Engineer: What surface does this 63-residue minibinder cover on the DUF177 domain-containing protein from Alkaliphilus?

Target: MNIDLGALKREKKSQLDLDFLLNLDTINYYGDEILLPNPFSVKGKLYIMNDKVFLTSDINTVMEVNCSRCLKPFTYQFSSKVNAELVNEELYEEEEDEDPGDIILYHNNIIDLAEIIKDNIFMNIPIQTLCDRDCKGICAKCGIDLNEEQCRCNLDKNEEEKVIDPRLAKLKELL

Starting binder: SINYSKMSDDEIRELAGEEYEKYFYKKEGRPFDFSIITPEEEQEFKKTMKKLLRKFKRERRRQ

A model of the two together, with the target as the first chain:
């Protein structure tokens, strides 16, 4: 979805409301292809204030994922925000020691909303997802769900803090 | 000798990931390990990835 800043300025508009769906289908995430079957709801605005251009947006979807500790499927509510000043890349001077998160560059007076939103989604997809902050996981010896049951393995040392990182598990398979 | 001008957005993201691993190793003296990542390391990861994505997309446009 492209926005022409030249057209916006010629029409003397100081604001453009955004309300659309973005369907990614998949995203590559550190060597894994993640399925994203539900569209992302994108709601926000682009506005001009004091000759500067700003973008604010709320990004939401529902994901079906597995808990990193107990492996149970659950529904994860993804939510992220964009709050940025949009700057012409030809005028931008790079600052090495500062947080880049408040500046997004554009080219040829065109704002590529899809690209901006995709990058925000990529940066904010959680590396690990938990069905509950206090999830006890599975017993390392017998595989029982410690959130629902006690097992005899609990007479020994508790191992339920181990979290399975799919990227690390994949690497170990190659060794 | 990378030809950025024909890279897809997914290829740009993969390249950024590879460069982040190099950056992390130079900074911390150890390989990056997602299984033991701290909240502070996650924040630094996101900040650095934003910079790398911006850099590589500018290179793609300039070619």
């Amino acid at each position: 979805m492209n926005i022409d800043l030249g057209a916006l300025k010629r029409e003397k508009k100081s604001q453009l409301d955004l309300d659309f769906l973005l369907n990614l289908d998949t995203i590559n995430y550190y060597g894994d292809e993640i399925l994203l079957p539900n569209p992302f709801s994108v709601k926000g605005k682009l506005y001009i204030m004091n000759d500067k251009v700003f973008l604010t947006s709320d990004i939401n979807t529902v994901m079906e994922v597995n808990c990193s500790r107990c492996l149970k499927p659950f529904t994860y509510q993804f939510s992220s925000k964009v709050n940025a000043e949009l700057v012409n890349e030809e005028l931008y001077e790079e600052e090495e020691d500062e947080d880049p998160g408040d500046i997004i560059l554009y080219h040829n007076n065109i704002i590529d909303l899809a690209e901006i939103i995709k990058d925000n989604i990529f940066m904010n997809i959680p590396i690990q997802t938990l069905c509950d902050r206090d999830c006890k996981g599975i017993c390392a010896k017998c595989g029982i769900d410690l959130n629902e049951e006690q097992c005899r393995c609990n007479l020994d040392k508790n191992e339920e803090e181990k979290v399975i990182d799919p990227r690390l598990a994949k690497l170990k398979e190659l060794l | 000798s990378i030809n950025y001008s024909k890279m897809s957005d997914d290829e740009i993201r993969e390249l950024a990931g590879e460069e982040y691993e190099k950056y992390f190793y130079k900074k911390e003296g150890r390989p990056f390990d997602f299984s033991i990542i701290t909240p502070e390391e996650e924040q630094e990861f996101k900040k650095t990835m934003k910079k790398l994505l911006r850099k590589f997309k500018r290179e793609r446009r300039r070619q």

Analyst: It covers a hydrophobic patch, target Tyr30, Phe122, Met123 and Ile127, and an acidic region including Glu89, Glu94, Glu115 and Asp119. The binder's second helix supplies most contacts, helped by its first helix and a loop. All structures and binding effects here are computed and would need experimental confirmation. Each candidate is compared with the template, the best design so far.

Engineer: Does K46I/M49L enhance binding?

Analyst: No, it reduces predicted binding. In the binder's second helix, Ile46 loses most of lysine's packing against target Met123, while Leu49 still meets target Phe122 and Met123. Shorter reach may matter, though neither edit is isolated.

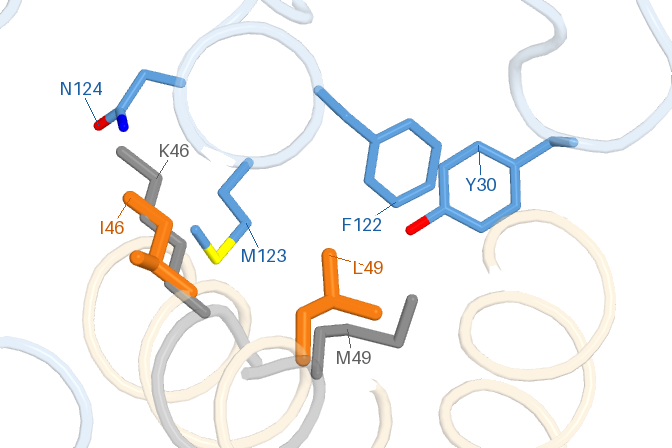
K46I/M49L near target Tyr30, Phe122, Met123 and Asn124, with old side chains gray, new ones orange and target residues blue. Here and below, any dashes link polar atoms that lie close in one sampled model; a bond that most other predictions lack is treated as absent in the text.

Engineer: Determine whether binding rises after I37W/L53S.

Analyst: No, it is predicted to fall. Binder Ile37, in the loop, rests on target Ile127, and binder Leu53, in the second helix, on target Met123. Neither replacement can be placed reliably, so the cause is unclear.

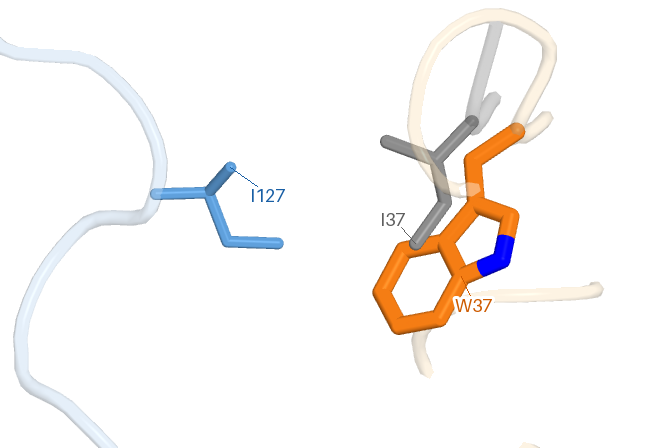
I37W beside target Ile127.

Engineer: Should I prioritize K51Y?

Analyst: No particular reason; predicted binding is about unchanged. Binder Lys51 touches target Pro100 and hydrogen-bonds to the backbone of Glu96 and Glu98. Tyrosine holds no lasting contact, but binder Arg58 gains a salt bridge to target Glu94, perhaps compensating.

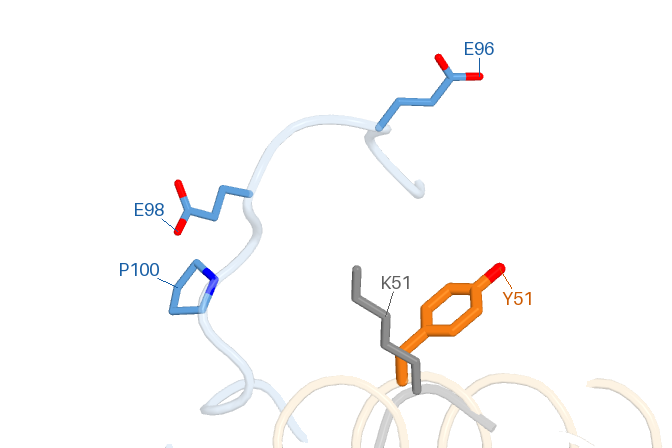
K51Y near target Glu96, Glu98 and Pro100.

Engineer: Is L53Y/R58S harmful or helpful?

Analyst: Harmful, as modelled. It replaces binder Leu53, which lies against target Met123, and binder Arg58, which reaches target Leu105 and the Glu89 backbone. The new residues' positions are too uncertain to explain the loss.

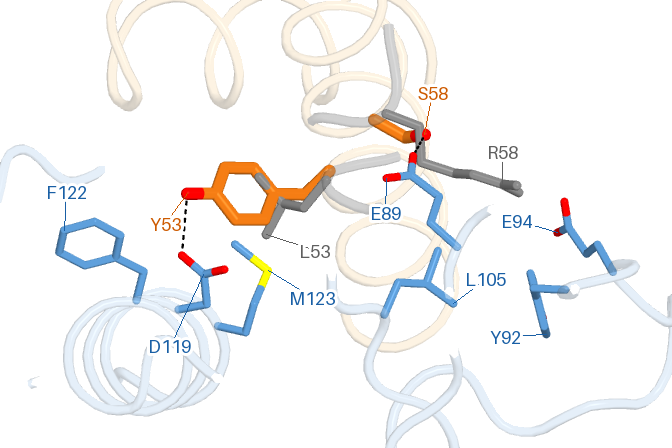
L53Y/R58S near target Glu89, Leu105 and Met123.

Engineer: Claim: K51M binds better than the template. Agree or disagree?

Analyst: Disagree; it is predicted to be about equal. Methionine keeps the packing against target Pro100 without lysine's hydrogen bonds, suggesting those bonds add little.

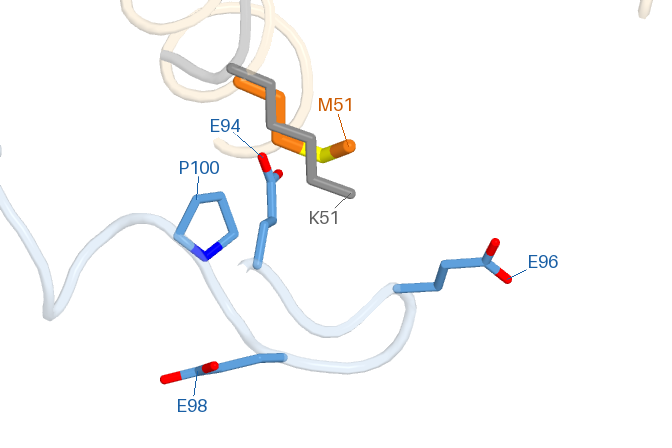
K51M near target Glu96, Glu98 and Pro100.

Engineer: Does G17P/K46R enhance binding?

Analyst: No, computed binding is essentially unaltered. Pro17, in the binder's first helix, meets target Tyr30 and Phe122, where glycine only grazes Tyr30. Binder Arg46 trades packing on target Met123 for a hydrogen bond to its backbone and contact with Asn124.

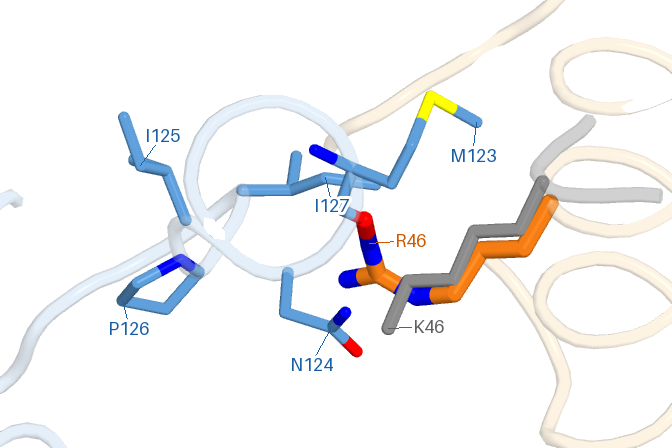
K46R near target Met123 and Asn124.

Engineer: Determine whether binding rises after D9N.

Analyst: Yes, predicted binding rises, and this becomes the template. Asp9, in the binder's first helix, puts a negative charge beside target Glu115. Asparagine is similar in size but neutral, and hydrogen-bonds to that glutamate, probably turning repulsion into attraction.

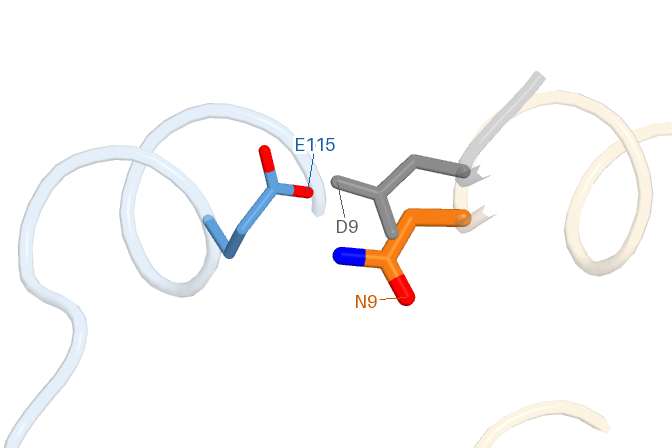
D9N beside target Glu115.

Engineer: Should I prioritize R13W?

Analyst: No, deprioritize it; predicted binding falls. From the first helix, binder Arg13 forms salt bridges with target Glu115 and Asp119. Tryptophan hydrogen-bonds to Asp119 and lies against target Phe122 and Met123, but that apparently cannot replace the charge pairing.

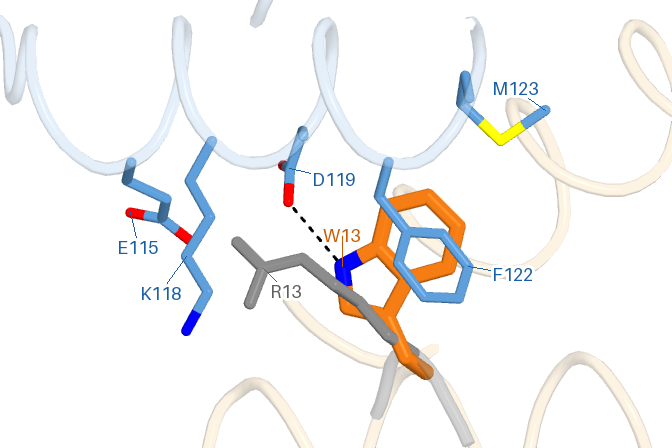
R13W near target Glu115, Asp119, Phe122 and Met123.

Engineer: Is E21F/S35T harmful or helpful?

Analyst: Neither; the prediction is roughly neutral. Binder Phe21, in the first helix, keeps contact with target Tyr30 and adds Leu171. In the loop, binder Thr35 touches target Val163 and bonds through its backbone to Gln128, which serine only brushes. Losses elsewhere, including binder Phe34 against target Tyr30, may offset this.

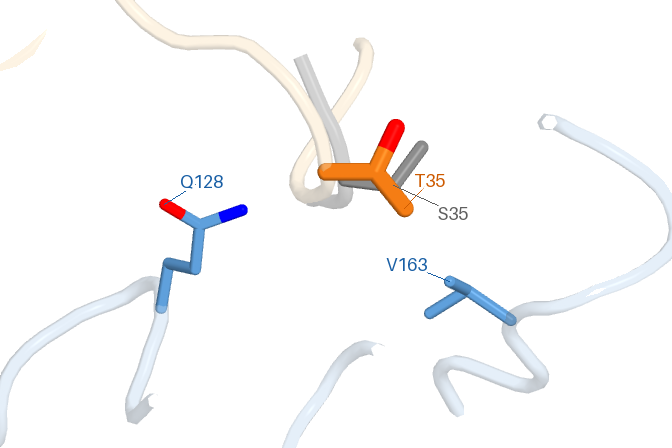
S35T near target Gln128 and Val163.

Engineer: Claim: K50Y/K57A beats the template. Agree or disagree?

Analyst: Disagree; it is expected to bind worse. In the second helix, binder Tyr50 preserves packing against target Pro100 and Met123, but binder Ala57 loses lysine's salt bridge to target Asp119. That is a plausible cause, though the edits come together.

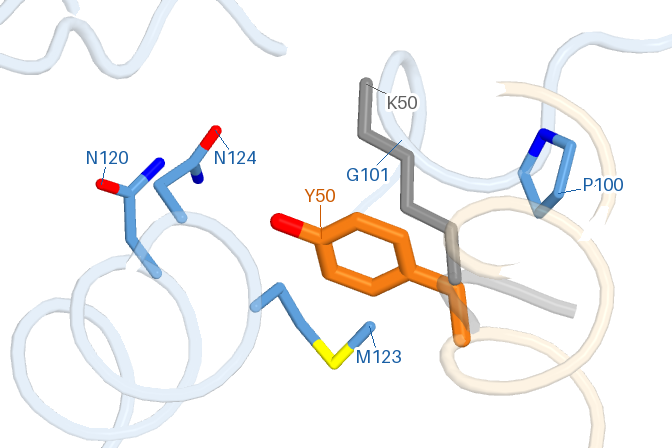
K50Y near target Pro100, Gly101 and Met123.

Engineer: Does E21D enhance binding?

Analyst: No, modelled binding is much the same. The shorter acid still rests against target Tyr30.

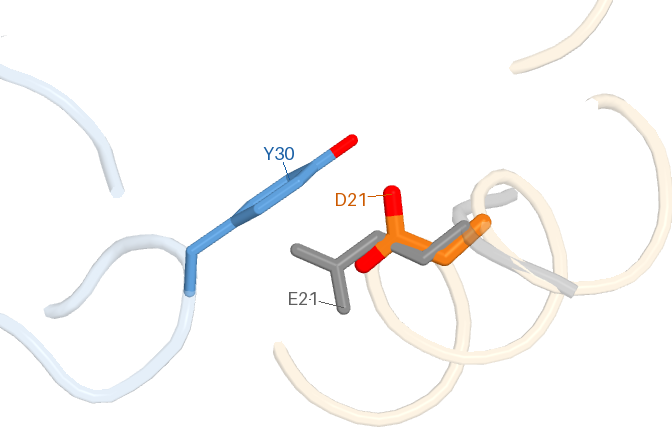
E21D beside target Tyr30.

Engineer: Determine whether binding rises after S35L.

Analyst: No, the prediction stays flat. Where serine skims target Gln128, leucine reaches target Asp165 and Arg167, charged partners that may offer a hydrophobic side chain little.

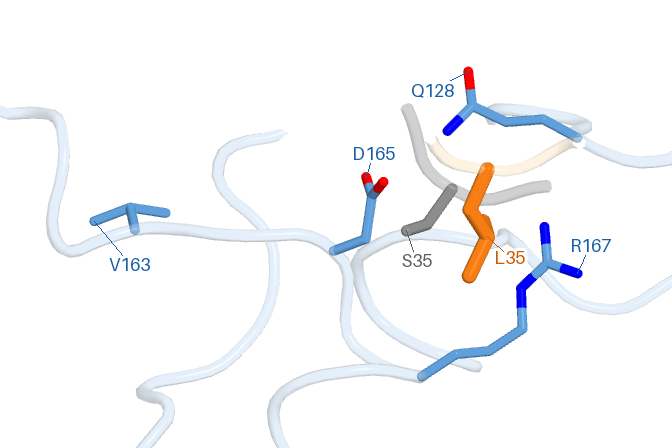
S35L near target Gln128, Asp165 and Arg167.

Engineer: Should I prioritize E14Q/F34R?

Analyst: Yes; predicted binding rises, and both edits join the template. Binder Phe34 lies against target Tyr30 and Ile127; arginine keeps the Ile127 contact and hydrogen-bonds to target Tyr29. In the first helix, binder Gln14 gives up glutamate's hydrogen bond to target Asn28. Both edits make the binder more positive, which may suit this acidic target.

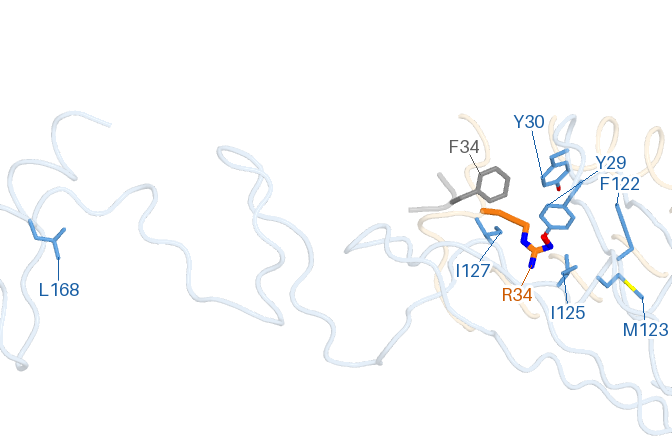
F34R near target Tyr29, Tyr30 and Ile127.

Engineer: Is F32L/S35R harmful or helpful?

Analyst: Helpful in the prediction, so both carry forward. Binder Leu32 loses phenylalanine's contact with target Tyr30, while binder Arg35 lies against target Arg69 and bonds through its backbone to Gln128. Binder Arg34 also gains a salt bridge to target Asp32 and hydrogen bonds with Ile127 and Gln128. The whole loop may be seated better.

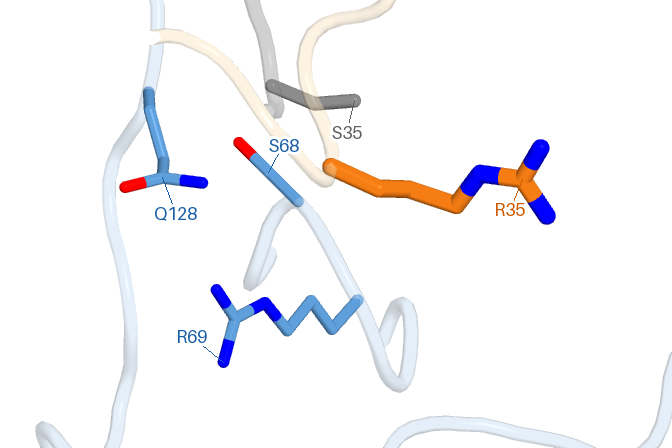
S35R near target Ser68, Arg69 and Gln128, with the old binder overlaid on the new pose.

Engineer: Claim: N9D/R58H is a better binder. Agree or disagree?

Analyst: Disagree; predicted binding is far worse. Binder Asp9 again faces the like charge of target Glu115, and binder His58 loses arginine's salt bridges to target Glu89 and Glu94 and its packing against Leu105. Histidine is shorter and mostly neutral, so both edits plausibly weaken the charge match.

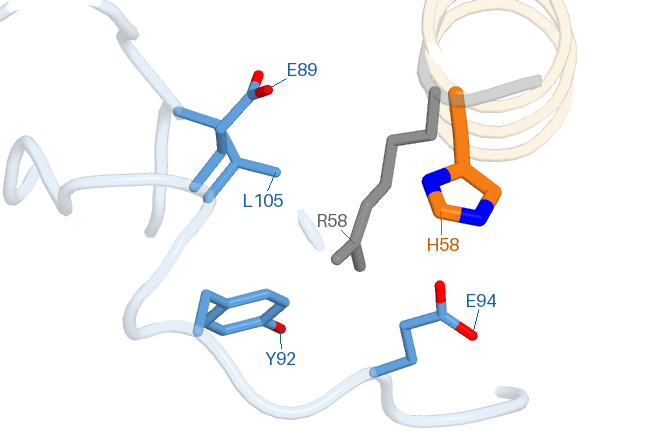
R58H near target Glu89, Glu94 and Leu105.

Engineer: Does R34L/K51Y enhance binding?

Analyst: No, it sharply reduces predicted binding. Binder Leu34 touches target Tyr29, Tyr30 and Ile127 but loses the hydrogen bonds and the salt bridge to target Asp32. Binder Tyr51 only grazes target Pro100. The binder shifts, and its Glu42 loses bonds to the backbone of target Ile127 and Gln128. K51Y alone is neutral on an earlier template, which points toward R34L without proving it.

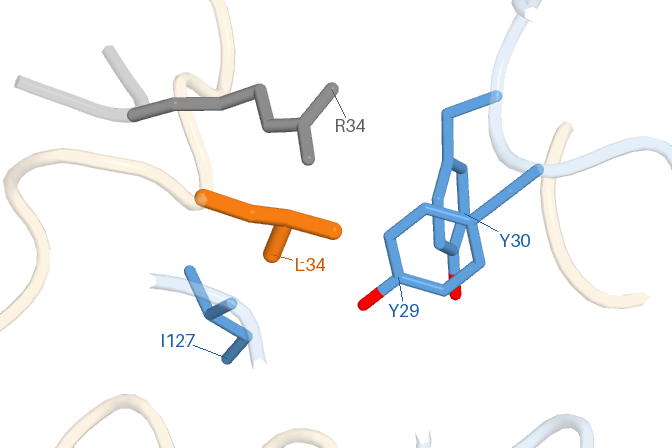
R34L near target Tyr29, Tyr30 and Ile127, with the old binder overlaid on the new pose.

Engineer: Determine whether binding rises after K46I/M49L on the current template.

Analyst: No, predicted binding falls steeply. Binder Lys46 now hydrogen-bonds to target Asn124, which isoleucine's side chain cannot do, while binder Leu49 keeps methionine's partners. Binder Glu42 also loses contacts along target Pro126 to Gln128, perhaps explaining why this candidate suffers more than the earlier one.

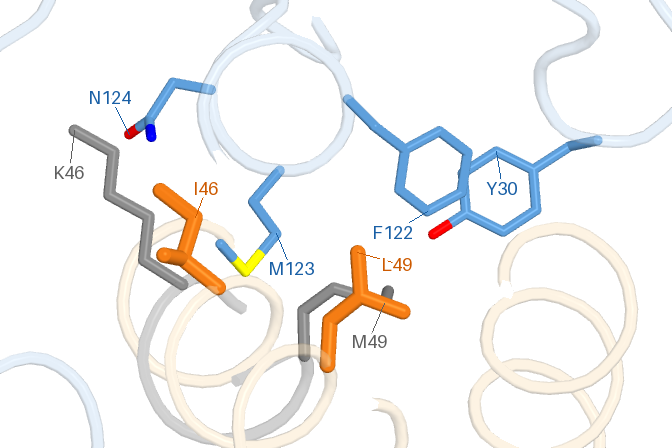
K46I/M49L near target Phe122, Met123 and Asn124.

Engineer: Which design is best overall?

Analyst: The one carrying D9N/E14Q/F32L/F34R/S35R. It is predicted to bind far better than the start, with a confidently modelled interface.

Final binder: SINYSKMSNDEIRQLAGEEYEKYFYKKEGRPLDRRIITPEEEQEFKKTMKKLLRKFKRERRRQ

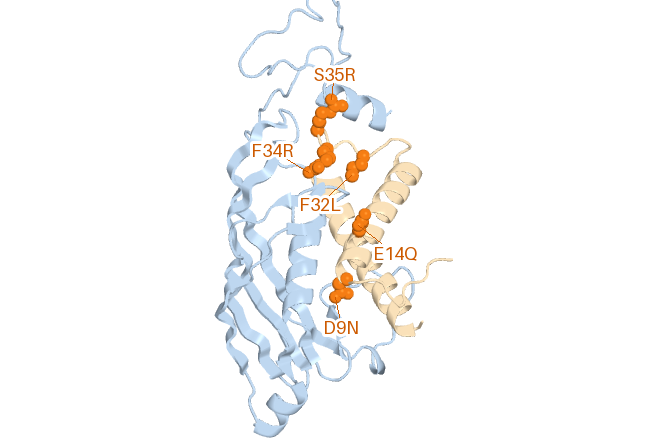
The final complex, with the target pale blue, the binder pale orange and changed side chains as orange spheres.

Engineer: What does this target want from a binder?

Analyst: The predictions favor a hydrophobic center flanked by positive charges. Binder Ile37, Phe45, Met49 and Leu53 cover the patch formed by target Tyr30, Phe122, Met123 and Ile127. Binder Arg13, Arg54, Lys57, Arg58 and Arg61 pair with target acids, while neutral Asn9 suits target Glu115. Binder Arg34, Arg35, Glu42 and Lys46 supply hydrogen bonds along target Asn124 to Gln128, and arginine is tolerated at 46 on the starting design. Binder positions 21 and 51 also accept substitutions.

The predictions disfavor an acid at binder position 9 and tryptophan at 13. Paired edits also argue against losing the long, basic side chains at 34, 46, 57 and 58, or replacing Leu53. Extra hydrophobic contact at the edges brings no clear predicted gain.